# Nanobody substitutions against an Immunity protein 35 domain-containing protein

The starting design was a 118-residue nanobody directed at an Immunity protein 35 domain-containing protein from Alteromonadales. All structures and outcomes here came from computation, not from experiment.

Target sequence: MKINAERAFKILGDELDKLSKESGCELGVIYEDTIQTKDGWIFFYNSSEFLITGDPMDSLAGNGPVFISREGDVKVLDSGRDWEEQL

Starting nanobody: QVQLVESGGGLVQPGGSLRLSCVASGFTSSPYLINWFRQAPGKEREFVAGVDTEDDSAYYADSVKGRFTVSRDDAKNTVYLQMNSLKPEDTGVYYCKRGGSTPSDGLWGQGTQVTVSS

Structure prediction before any mutation:
């Protein structure tokens, strides 16, 4: 059963909540960078503080994008490689 | 090449409503995401709402949930943003933009001004 974009964003919210707890900071979606593909969606994120300030000192390292498949499977990708190589 | 043009802005009192239009031309056959953003003077552009053109599923920023609705008219190649219960903090220039699998990504349109003031 395939999910839609609305459901994908809800799943993303749950995943970012988990990552926020692990990193100790609030996270926000970079909506203009969201990619739709045949197989799902690629979501980019950073700290909410960076998204507000634009200050490189607030930017996270190791915050690889989140892939959510049209089946609802979640894969957190490595930041050190292109996302095309990981799917 | 797809072009997206915003219109429908205006001056409205708090509590009022407006409907913005995002008209597409040069459409490809592939579905994609259309996102609405807004920018108040002196602030960064922020996400408002979006829609997947494949099935009209919509998603919203928390600040507008329950007040704004995205819809489409396939016959007119138009995405609408229905804004209800408008507040002064909704004031800004509103833009629509395709979600990014292909970067024409640094180019924003002129937008459409929405002013919510007594």
């Amino acid at each position: 059963m395939k999910i839609n974009a609305e459901r994908a964003f809800k799943i993303l919210g749950d995943e970012l909540d988990k990552l926020s707890k692990e990193s100790g900071c609030e996270l926000g979606v970079i909506y203009e960078d969201t990619i739709q593909t045949k197989d799902g969606w690629i979501f980019f994120y950073n700290s909410s503080e960076f998204l507000i300030t634009g200050d490189p000192m607030d930017s996270l390292a190791g915050n690889g994008p989140v892939f959510i498949s049209r089946e609802g499977d979640v894969k957190v990708l490595d930041s050190g490689r292109d996302w095309e190589e990981q799917l | 090449q797809v072009q997206l043009v915003e219109s429908g802005g205006g001056l409205v009192q708090p509590g009022g409503s407006l409907r913005l239009s995002c008209v597409a031309s040069g459409f490809t056959s592939s579905p994609y995401l259309i996102n609405w953003f807004r920018q108040a003077p002196g602030k960064e552009r922020e996400f408002v709402a979006g829609v997947d053109t494949e099935d009209d599923s919509a998603y919203y920023a928390d600040s507008v949930k329950g007040r704004f609705t995205v819809s489409r008219d396939d016959a007119k190649n138009t995405v609408y943003l229905q804004m209800n219960s408008l507040k002064p903090e909704d004031t800004g220039v509103y833009y629509c933009k395709r979600g990014g699998s292909t970067p024409s990504d640094g180019l924003w349109g002129q937008g459409t001004q929405v002013t919510v003031s007594s």

Numbering runs sequentially along each chain and follows no antibody scheme. In the binder's CDR1 loop, Leu33 rested on target Thr34 and Gln36, and the Tyr32 backbone hydrogen-bonded to Gln36. In CDR2, Asp52, Ser57 and Tyr59 faced the target's N-terminal segment, around Asn4, Ala5 and Phe9. Framework residues Phe37 and Phe47 covered target Tyr31, while Gly100 in CDR3 paired its backbone with that of target Thr34.

Each round modified the best design so far and was compared with it. Substitutions always refer to the binder.

## Round 1: Tyr32→Phe and Gly100→Asp

Both original residues bonded through their backbones, Tyr32 to target Gln36 and Gly100 to target Thr34. Predicted binding was sharply reduced, and no reliable pose emerged. Glycine can adopt conformations that other residues find difficult, so aspartate may have disturbed the backbone pairing, although Phe32 could also have contributed.

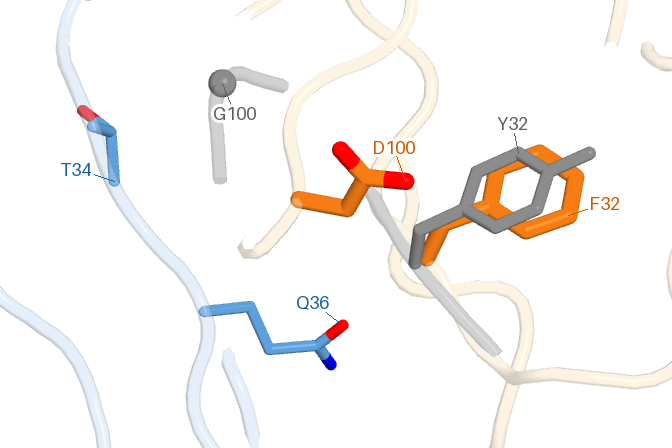
Gly100→Asp and Tyr32→Phe near target Thr34 and Gln36, overlaid on the earlier pose, with old side chains gray, new ones orange and target residues blue. Throughout, dashed lines are the polar contacts of just the one model drawn; the discussion ignores those that don't recur across predictions.

## Round 2: Ala58→Leu and Ser101→Asp

Ala58 only grazed target Glu6, and Ser101 grazed target Ile35. The variant was a much poorer predicted binder and could not be placed with confidence. Such faint original contacts offered little explanation.

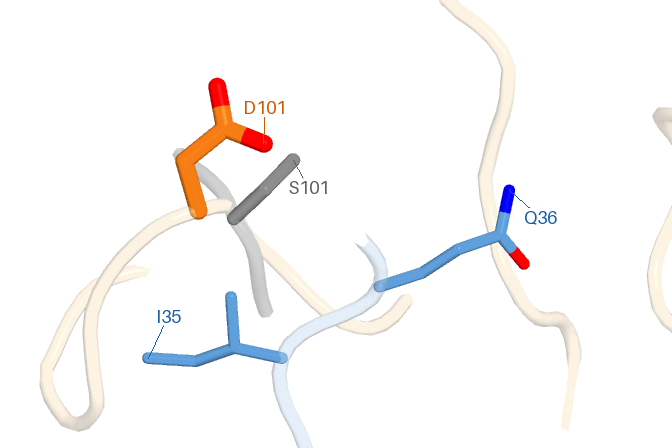
Ser101→Asp beside target Ile35 and Gln36.

## Round 3: Leu33→Ile and Ser57→Asp

Leu33 lay against target Thr34 and Gln36, while Ser57 touched target Asn4 and hydrogen-bonded to the Ala5 backbone. Predicted binding fell steeply, leaving the pose uncertain. Isoleucine branches closer to the backbone than leucine and may have fitted badly, or Asp57 may have been repelled by nearby target Glu6.

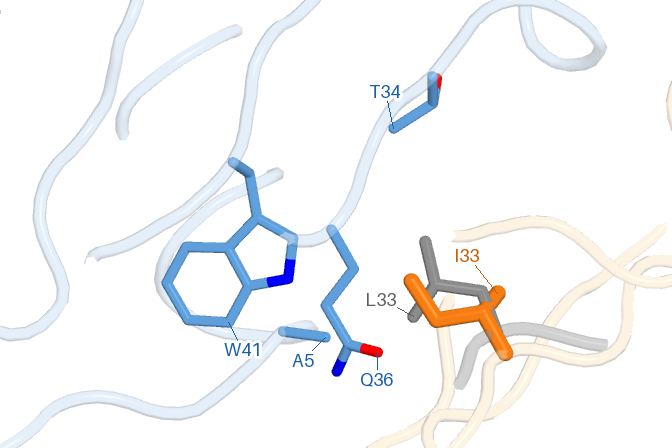
Leu33→Ile overlaid on the earlier pose, among target Ala5, Thr34, Gln36 and Trp41.

## Round 4: Asp52→Ala and Ser104→Gly

Asp52 sat against target Ala5 and hydrogen-bonded to target Gln36, whereas Ser104 in CDR3 had no consistent contact. Predicted binding was greatly improved, and this became the best design so far, carrying both substitutions forward.

Ala52 only brushed Ala5 and Gln36, and Gly104 stayed clear of the target. Burying a carboxylate means stripping away its water, which may have cost more than the hydrogen bond repaid. Gly104 might also have relaxed CDR3, and the effects were never separated.

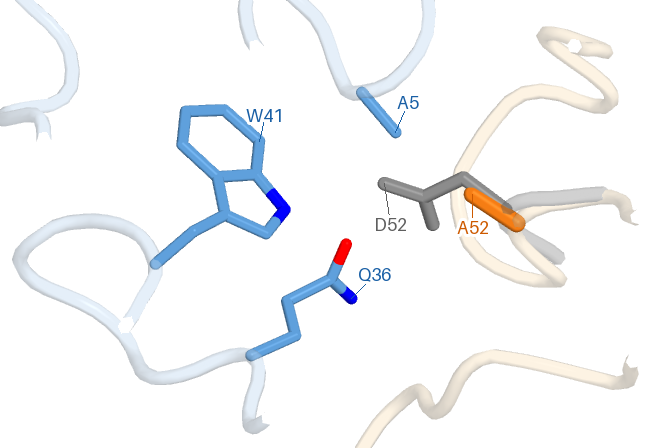
Asp52→Ala near target Ala5, Gln36 and Trp41.

## Round 5: Glu54→Gln and Ser57→Ala

Glu54 in CDR2 formed a salt bridge with target Arg70, and Ser57 still bonded to the backbone of target Ala5. The pair reduced predicted binding. Gln54 hydrogen-bonded to target Gln36 and Arg70, while Ala57 nestled against Asn4 and Ala5. Losing the charge pairing, the serine hydroxyl or both probably outweighed these new contacts.

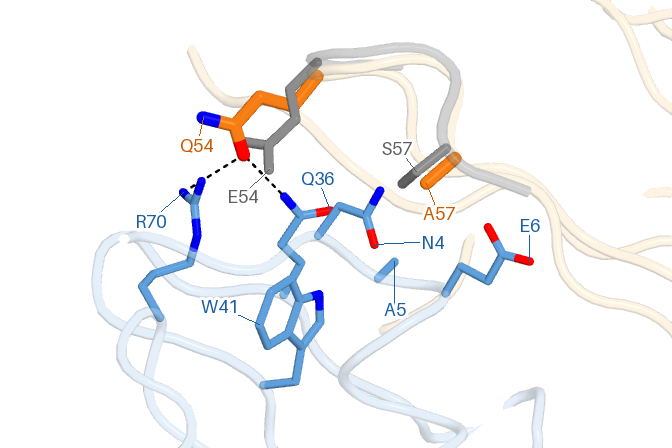
Ser57→Ala and Glu54→Gln with target Asn4, Ala5, Gln36 and Arg70.

## Round 6: Glu54→Asn and Ser57→Arg

The same salt bridge to target Arg70 and contacts with target Asn4 and Ala5 were involved here. This was a far poorer predicted binder, with no dependable pose. Asparagine is neutral and shorter than glutamate, and arginine may have been too large for the serine's place.

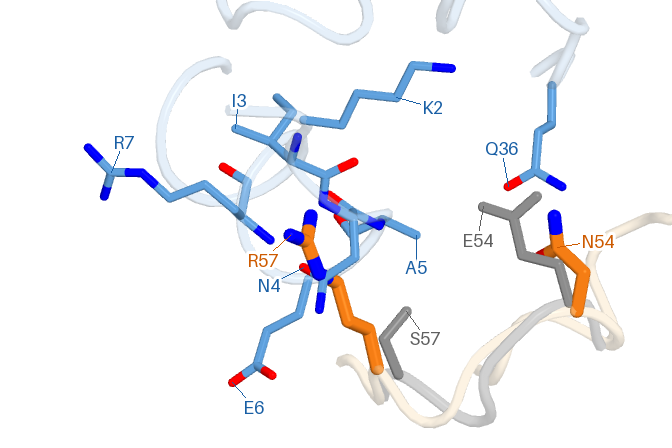
Ser57→Arg and Glu54→Asn overlaid on the earlier pose, near target Asn4, Ala5, Glu6 and Gln36.

## Round 7: Ser57→Thr and Gly99→Thr

Ser57 lay by target Asn4 and Ala5, and Gly99 in CDR3 skimmed target Glu32 and Thr34. Predicted binding was reduced. Thr57 hydrogen-bonded to Asn4 and touched Glu6, and Thr99 pressed against Thr34, but binder Gly100 lost its backbone bond to Thr34. The added bulk at position 99 may have displaced its neighbor.

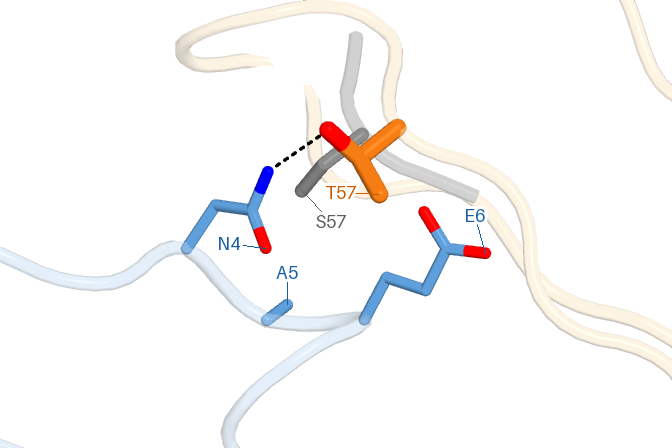
Ser57→Thr beside target Asn4, Ala5 and Glu6.

## Round 8: Pro31→Gln and Arg98→His

Pro31 in CDR1 lightly touched target Gln36, as Arg98 in CDR3 did target Glu32. The result was a poorer predicted binder. Gln31 brushed target Gln36 and Arg70, and His98 made no lasting contact. Binder Gly100 again lost its bond to target Thr34, suggesting an indirect shift in the loops.

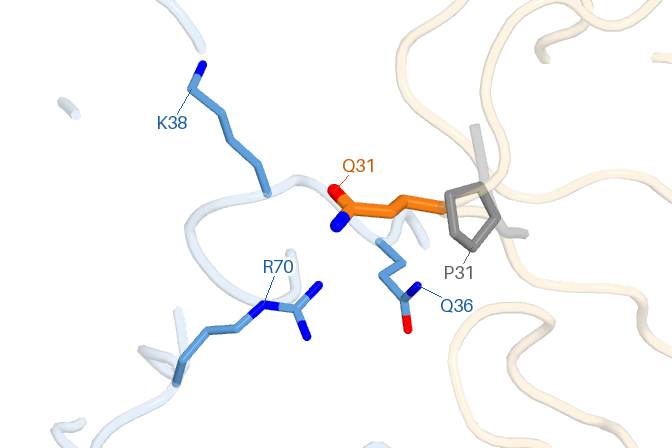
Pro31→Gln near target Gln36, Lys38 and Arg70.

## Round 9: Tyr32→Ala and Tyr59→Phe

Tyr32 by now only grazed target Gln36, while Tyr59 rested on target Phe9. Predicted binding dropped markedly. Ala32 still grazed Gln36, Phe59 touched Ala5 and Phe9, and binder Lys97 gained a bond to the target Glu32 backbone. However, binder Asn35 and Gly100 lost their hydrogen bonds to the backbones of target Tyr31 and Thr34, respectively. Removing the ring at 32 or the hydroxyl at 59 may have altered the nanobody's seating.

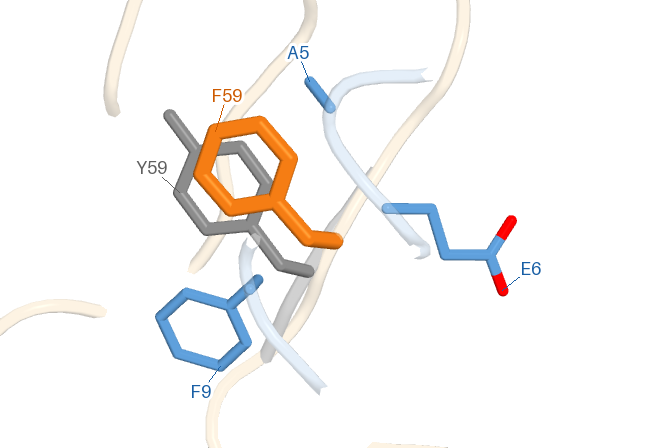
Tyr59→Phe with target Ala5, Glu6 and Phe9.

## Round 10: Leu33→Pro and Ser57→Asn

Leu33 covered target Thr34 and Gln36, and Ser57 met target Asn4 and Ala5. The variant was a much poorer predicted binder whose position remained unresolved. Proline restricts the backbone and lacks leucine's reach, while asparagine may have crowded position 57.

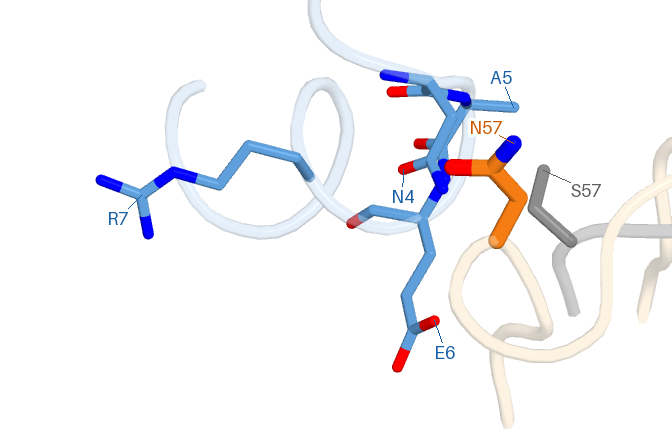
Ser57→Asn overlaid on the earlier pose, beside target Asn4, Ala5, Glu6 and Arg7.

## Round 11: Asp55→His and Gly99→Gln

Asp55 in CDR2 had a glancing contact with target Asn4, as Gly99 did with target Glu32 and Thr34. Predicted binding was greatly reduced, without a trustworthy pose. Both replacements were larger, and glutamine may have obstructed the close approach of CDR3.

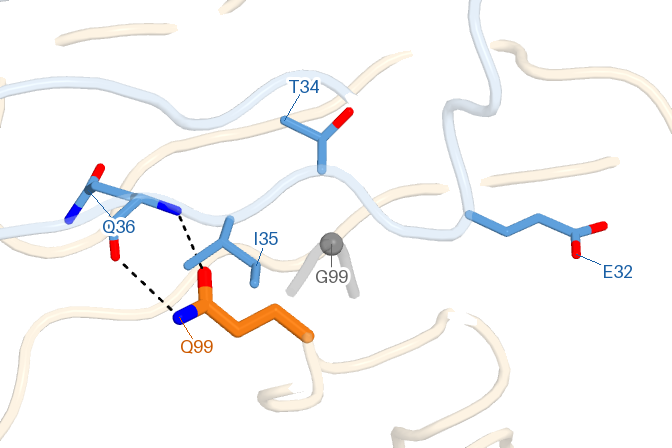
Gly99→Gln near target Glu32, Thr34, Ile35 and Gln36.

## Round 12: Ser57→Lys and Gly100→Asp

Ser57 and Gly100 hydrogen-bonded to the target backbone at Ala5 and Thr34, respectively. Replacing them cut predicted binding severely, and no convincing placement was found. Either charged side chain could have interfered where a small residue had approached the target's main chain.

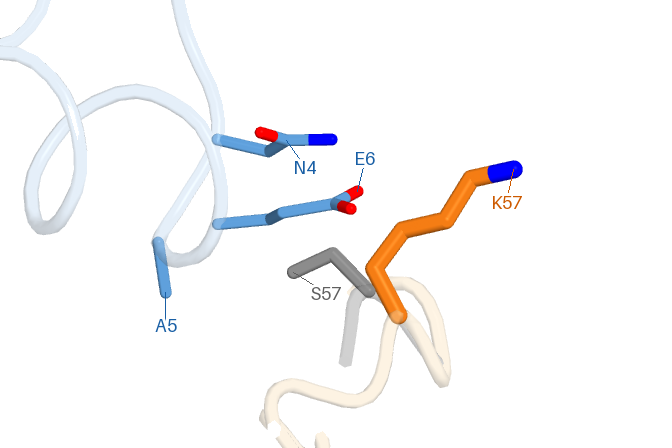
Ser57→Lys beside target Asn4, Ala5 and Glu6.

## Round 13: Asp55→Leu and Tyr59→Leu

Asp55 skimmed target Asn4, and Tyr59 leaned on target Phe9. This pair gave a far poorer predicted binder with an uncertain pose. Leucine offers neither a polar partner for Asn4 nor a flat ring for Phe9, and either lack may have mattered.

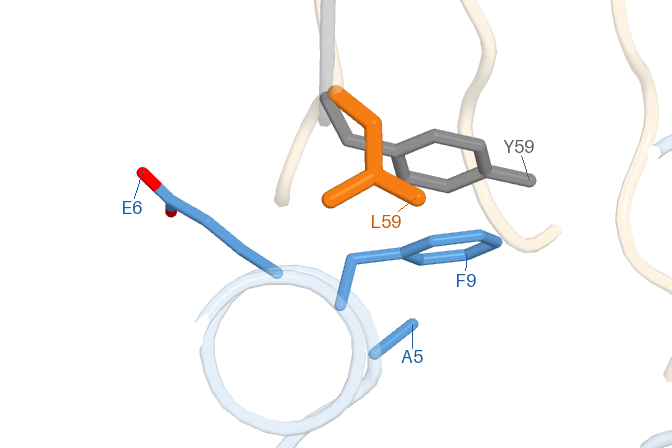
Tyr59→Leu overlaid on the earlier pose, near target Ala5, Glu6 and Phe9.

## Round 14: Tyr59→Ile and Arg98→Lys

Tyr59 contacted target Phe9, while Arg98 just reached target Glu32. Predicted binding declined steeply, and the complex could not be reliably modelled. Since lysine preserved the charge at 98, losing tyrosine seemed the likelier cause, though this was not isolated.

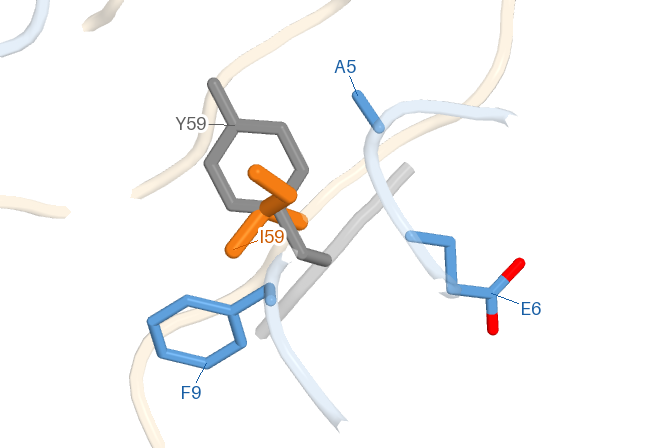
Tyr59→Ile with target Ala5, Glu6 and Phe9.

## Round 15: Ser57→Arg and Ser101→Gly

Ser57 sat against target Asn4 and Ala5, and Ser101 brushed target Ile35. The variant was a much poorer predicted binder, lacking a credible pose. As in round 6, arginine may have been too bulky, and Gly101 could have loosened CDR3.

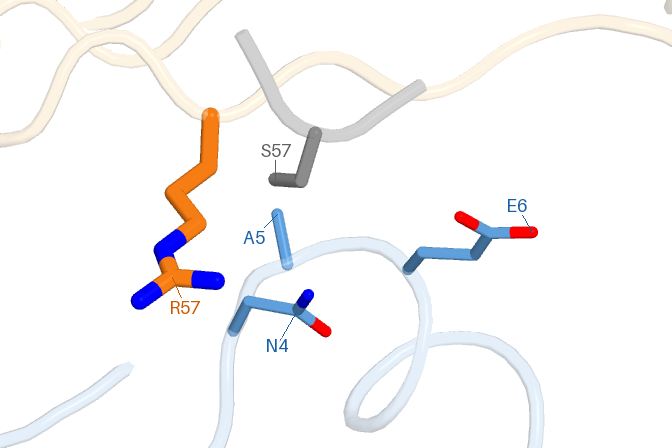
Ser57→Arg beside target Asn4, Ala5 and Glu6.

## Round 16: Ala58→Asp and Tyr59→Val

Ala58 lay at the edge of target Glu6, with Tyr59 against target Phe9. Predicted binding was strongly reduced, and the pose was left in doubt. Aspartate may have repelled Glu6, while valine was probably too short to replace the ring.

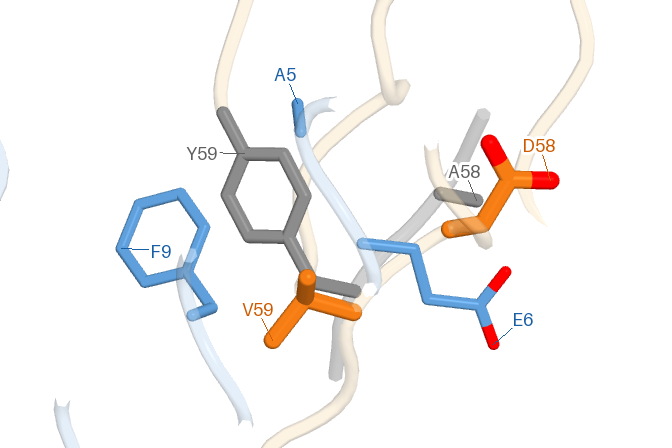
Tyr59→Val and Ala58→Asp overlaid on the earlier pose, near target Ala5, Glu6 and Phe9.

## Round 17: Tyr59→Phe and Gly99→His

Tyr59 rested on target Phe9, and Gly99 passed close to target Glu32 and Thr34. A far poorer predicted binder resulted, with no secure placement. Phe59 had allowed a pose in round 9, so crowding by His99 was plausible, although the missing hydroxyl may have hurt both times.

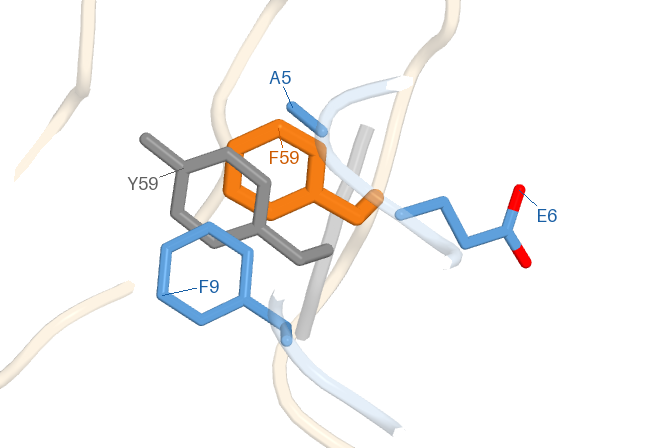
Tyr59→Phe facing target Ala5, Glu6 and Phe9.

## Round 18: Tyr59→Arg and Gly99→Ser

Again the original residues touched target Phe9 and, faintly, target Glu32 and Thr34. Predicted binding was much reduced. Arg59 still lay on Phe9, and Ser99 grazed Thr34 and Gln36. Binder Leu33, Asp55 and Lys97 gained contacts with target Phe9, Asn4 and Glu32, respectively. Yet binder Ser57 lost its hold on Asn4 and Ala5, and binder Asn35 its bond to target Tyr31, suggesting a shift into a less favorable fit.

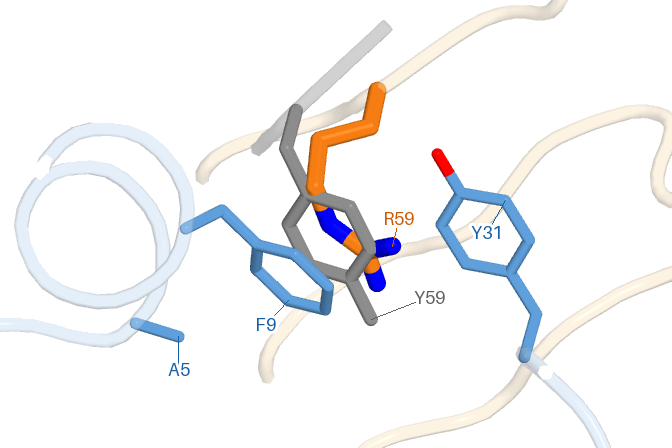
Tyr59→Arg among target Ala5, Phe9 and Tyr31.

## Round 19: Arg98→Glu and Ser101→Arg

Arg98 and Ser101 made only marginal contacts, with target Glu32 and Ile35 respectively. The variant was a better predicted binder, and both substitutions were kept.

Glu98 had no persistent target contact, and Arg101 only brushed Thr34 and Ile35. Binder Gly100 gained a backbone hydrogen bond with target Gln36, while binder Asn35 lost its bond to target Tyr31. Moving the positive charge along CDR3 may have reshaped the loop for better backbone pairing, but neither substitution could be credited alone.

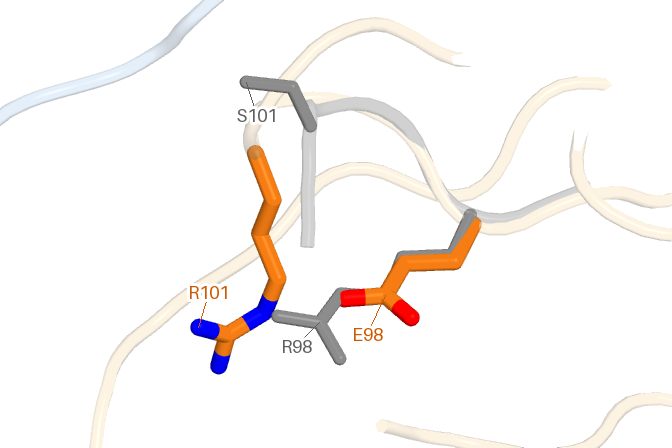
Ser101→Arg and Arg98→Glu with the earlier binder overlaid on the new pose and no target residue near enough to be drawn.

## The final design

The best design overall combined Asp52→Ala, Arg98→Glu, Ser101→Arg and Ser104→Gly. It was a far better predicted binder than the start, and its interface was modelled with confidence.

Final nanobody: QVQLVESGGGLVQPGGSLRLSCVASGFTSSPYLINWFRQAPGKEREFVAGVATEDDSAYYADSVKGRFTVSRDDAKNTVYLQMNSLKPEDTGVYYCKEGGRTPGDGLWGQGTQVTVSS

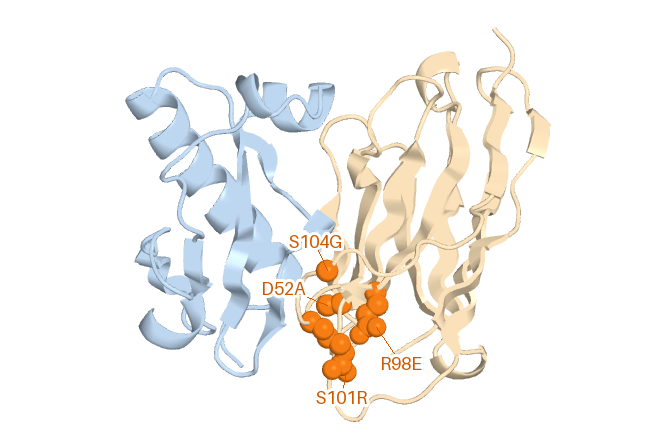
The final complex, with the target pale blue, the binder pale orange and side chains that differ from the start as orange spheres.

## What this target wants from a binder

The predictions favor close backbone pairing between binder Gly100 and target Thr34 and Gln36, with glycine also at 99. Around it, they favor nonpolar and aromatic packing: binder Leu33 on target Thr34 and Gln36, Phe37 and Phe47 on target Tyr31, and Pro103 on target Asp33, Ile35 and Phe44. Binder Glu44 added packing against target Ile52 and Gly54.

In CDR2, the favored arrangement has tyrosine at 59 against target Ala5, Phe9 and Tyr31, a small serine at 57 and an aspartate at 55 beside target Asn4, and glutamate at 54 for target Arg70. Alanine at 52 and Gly104 were favored together, as were Glu98 and Arg101, although none made a substantial contact itself.

The predictions argue against enlarging Gly99 or Gly100, putting bulk or charge at 57, replacing Leu33 or Tyr59, and neutralizing Glu54. Because every substitution came with a partner, these preferences remain inferences, best supported at positions 57, 59 and 99, where varied replacements all accompanied reduced predicted binding.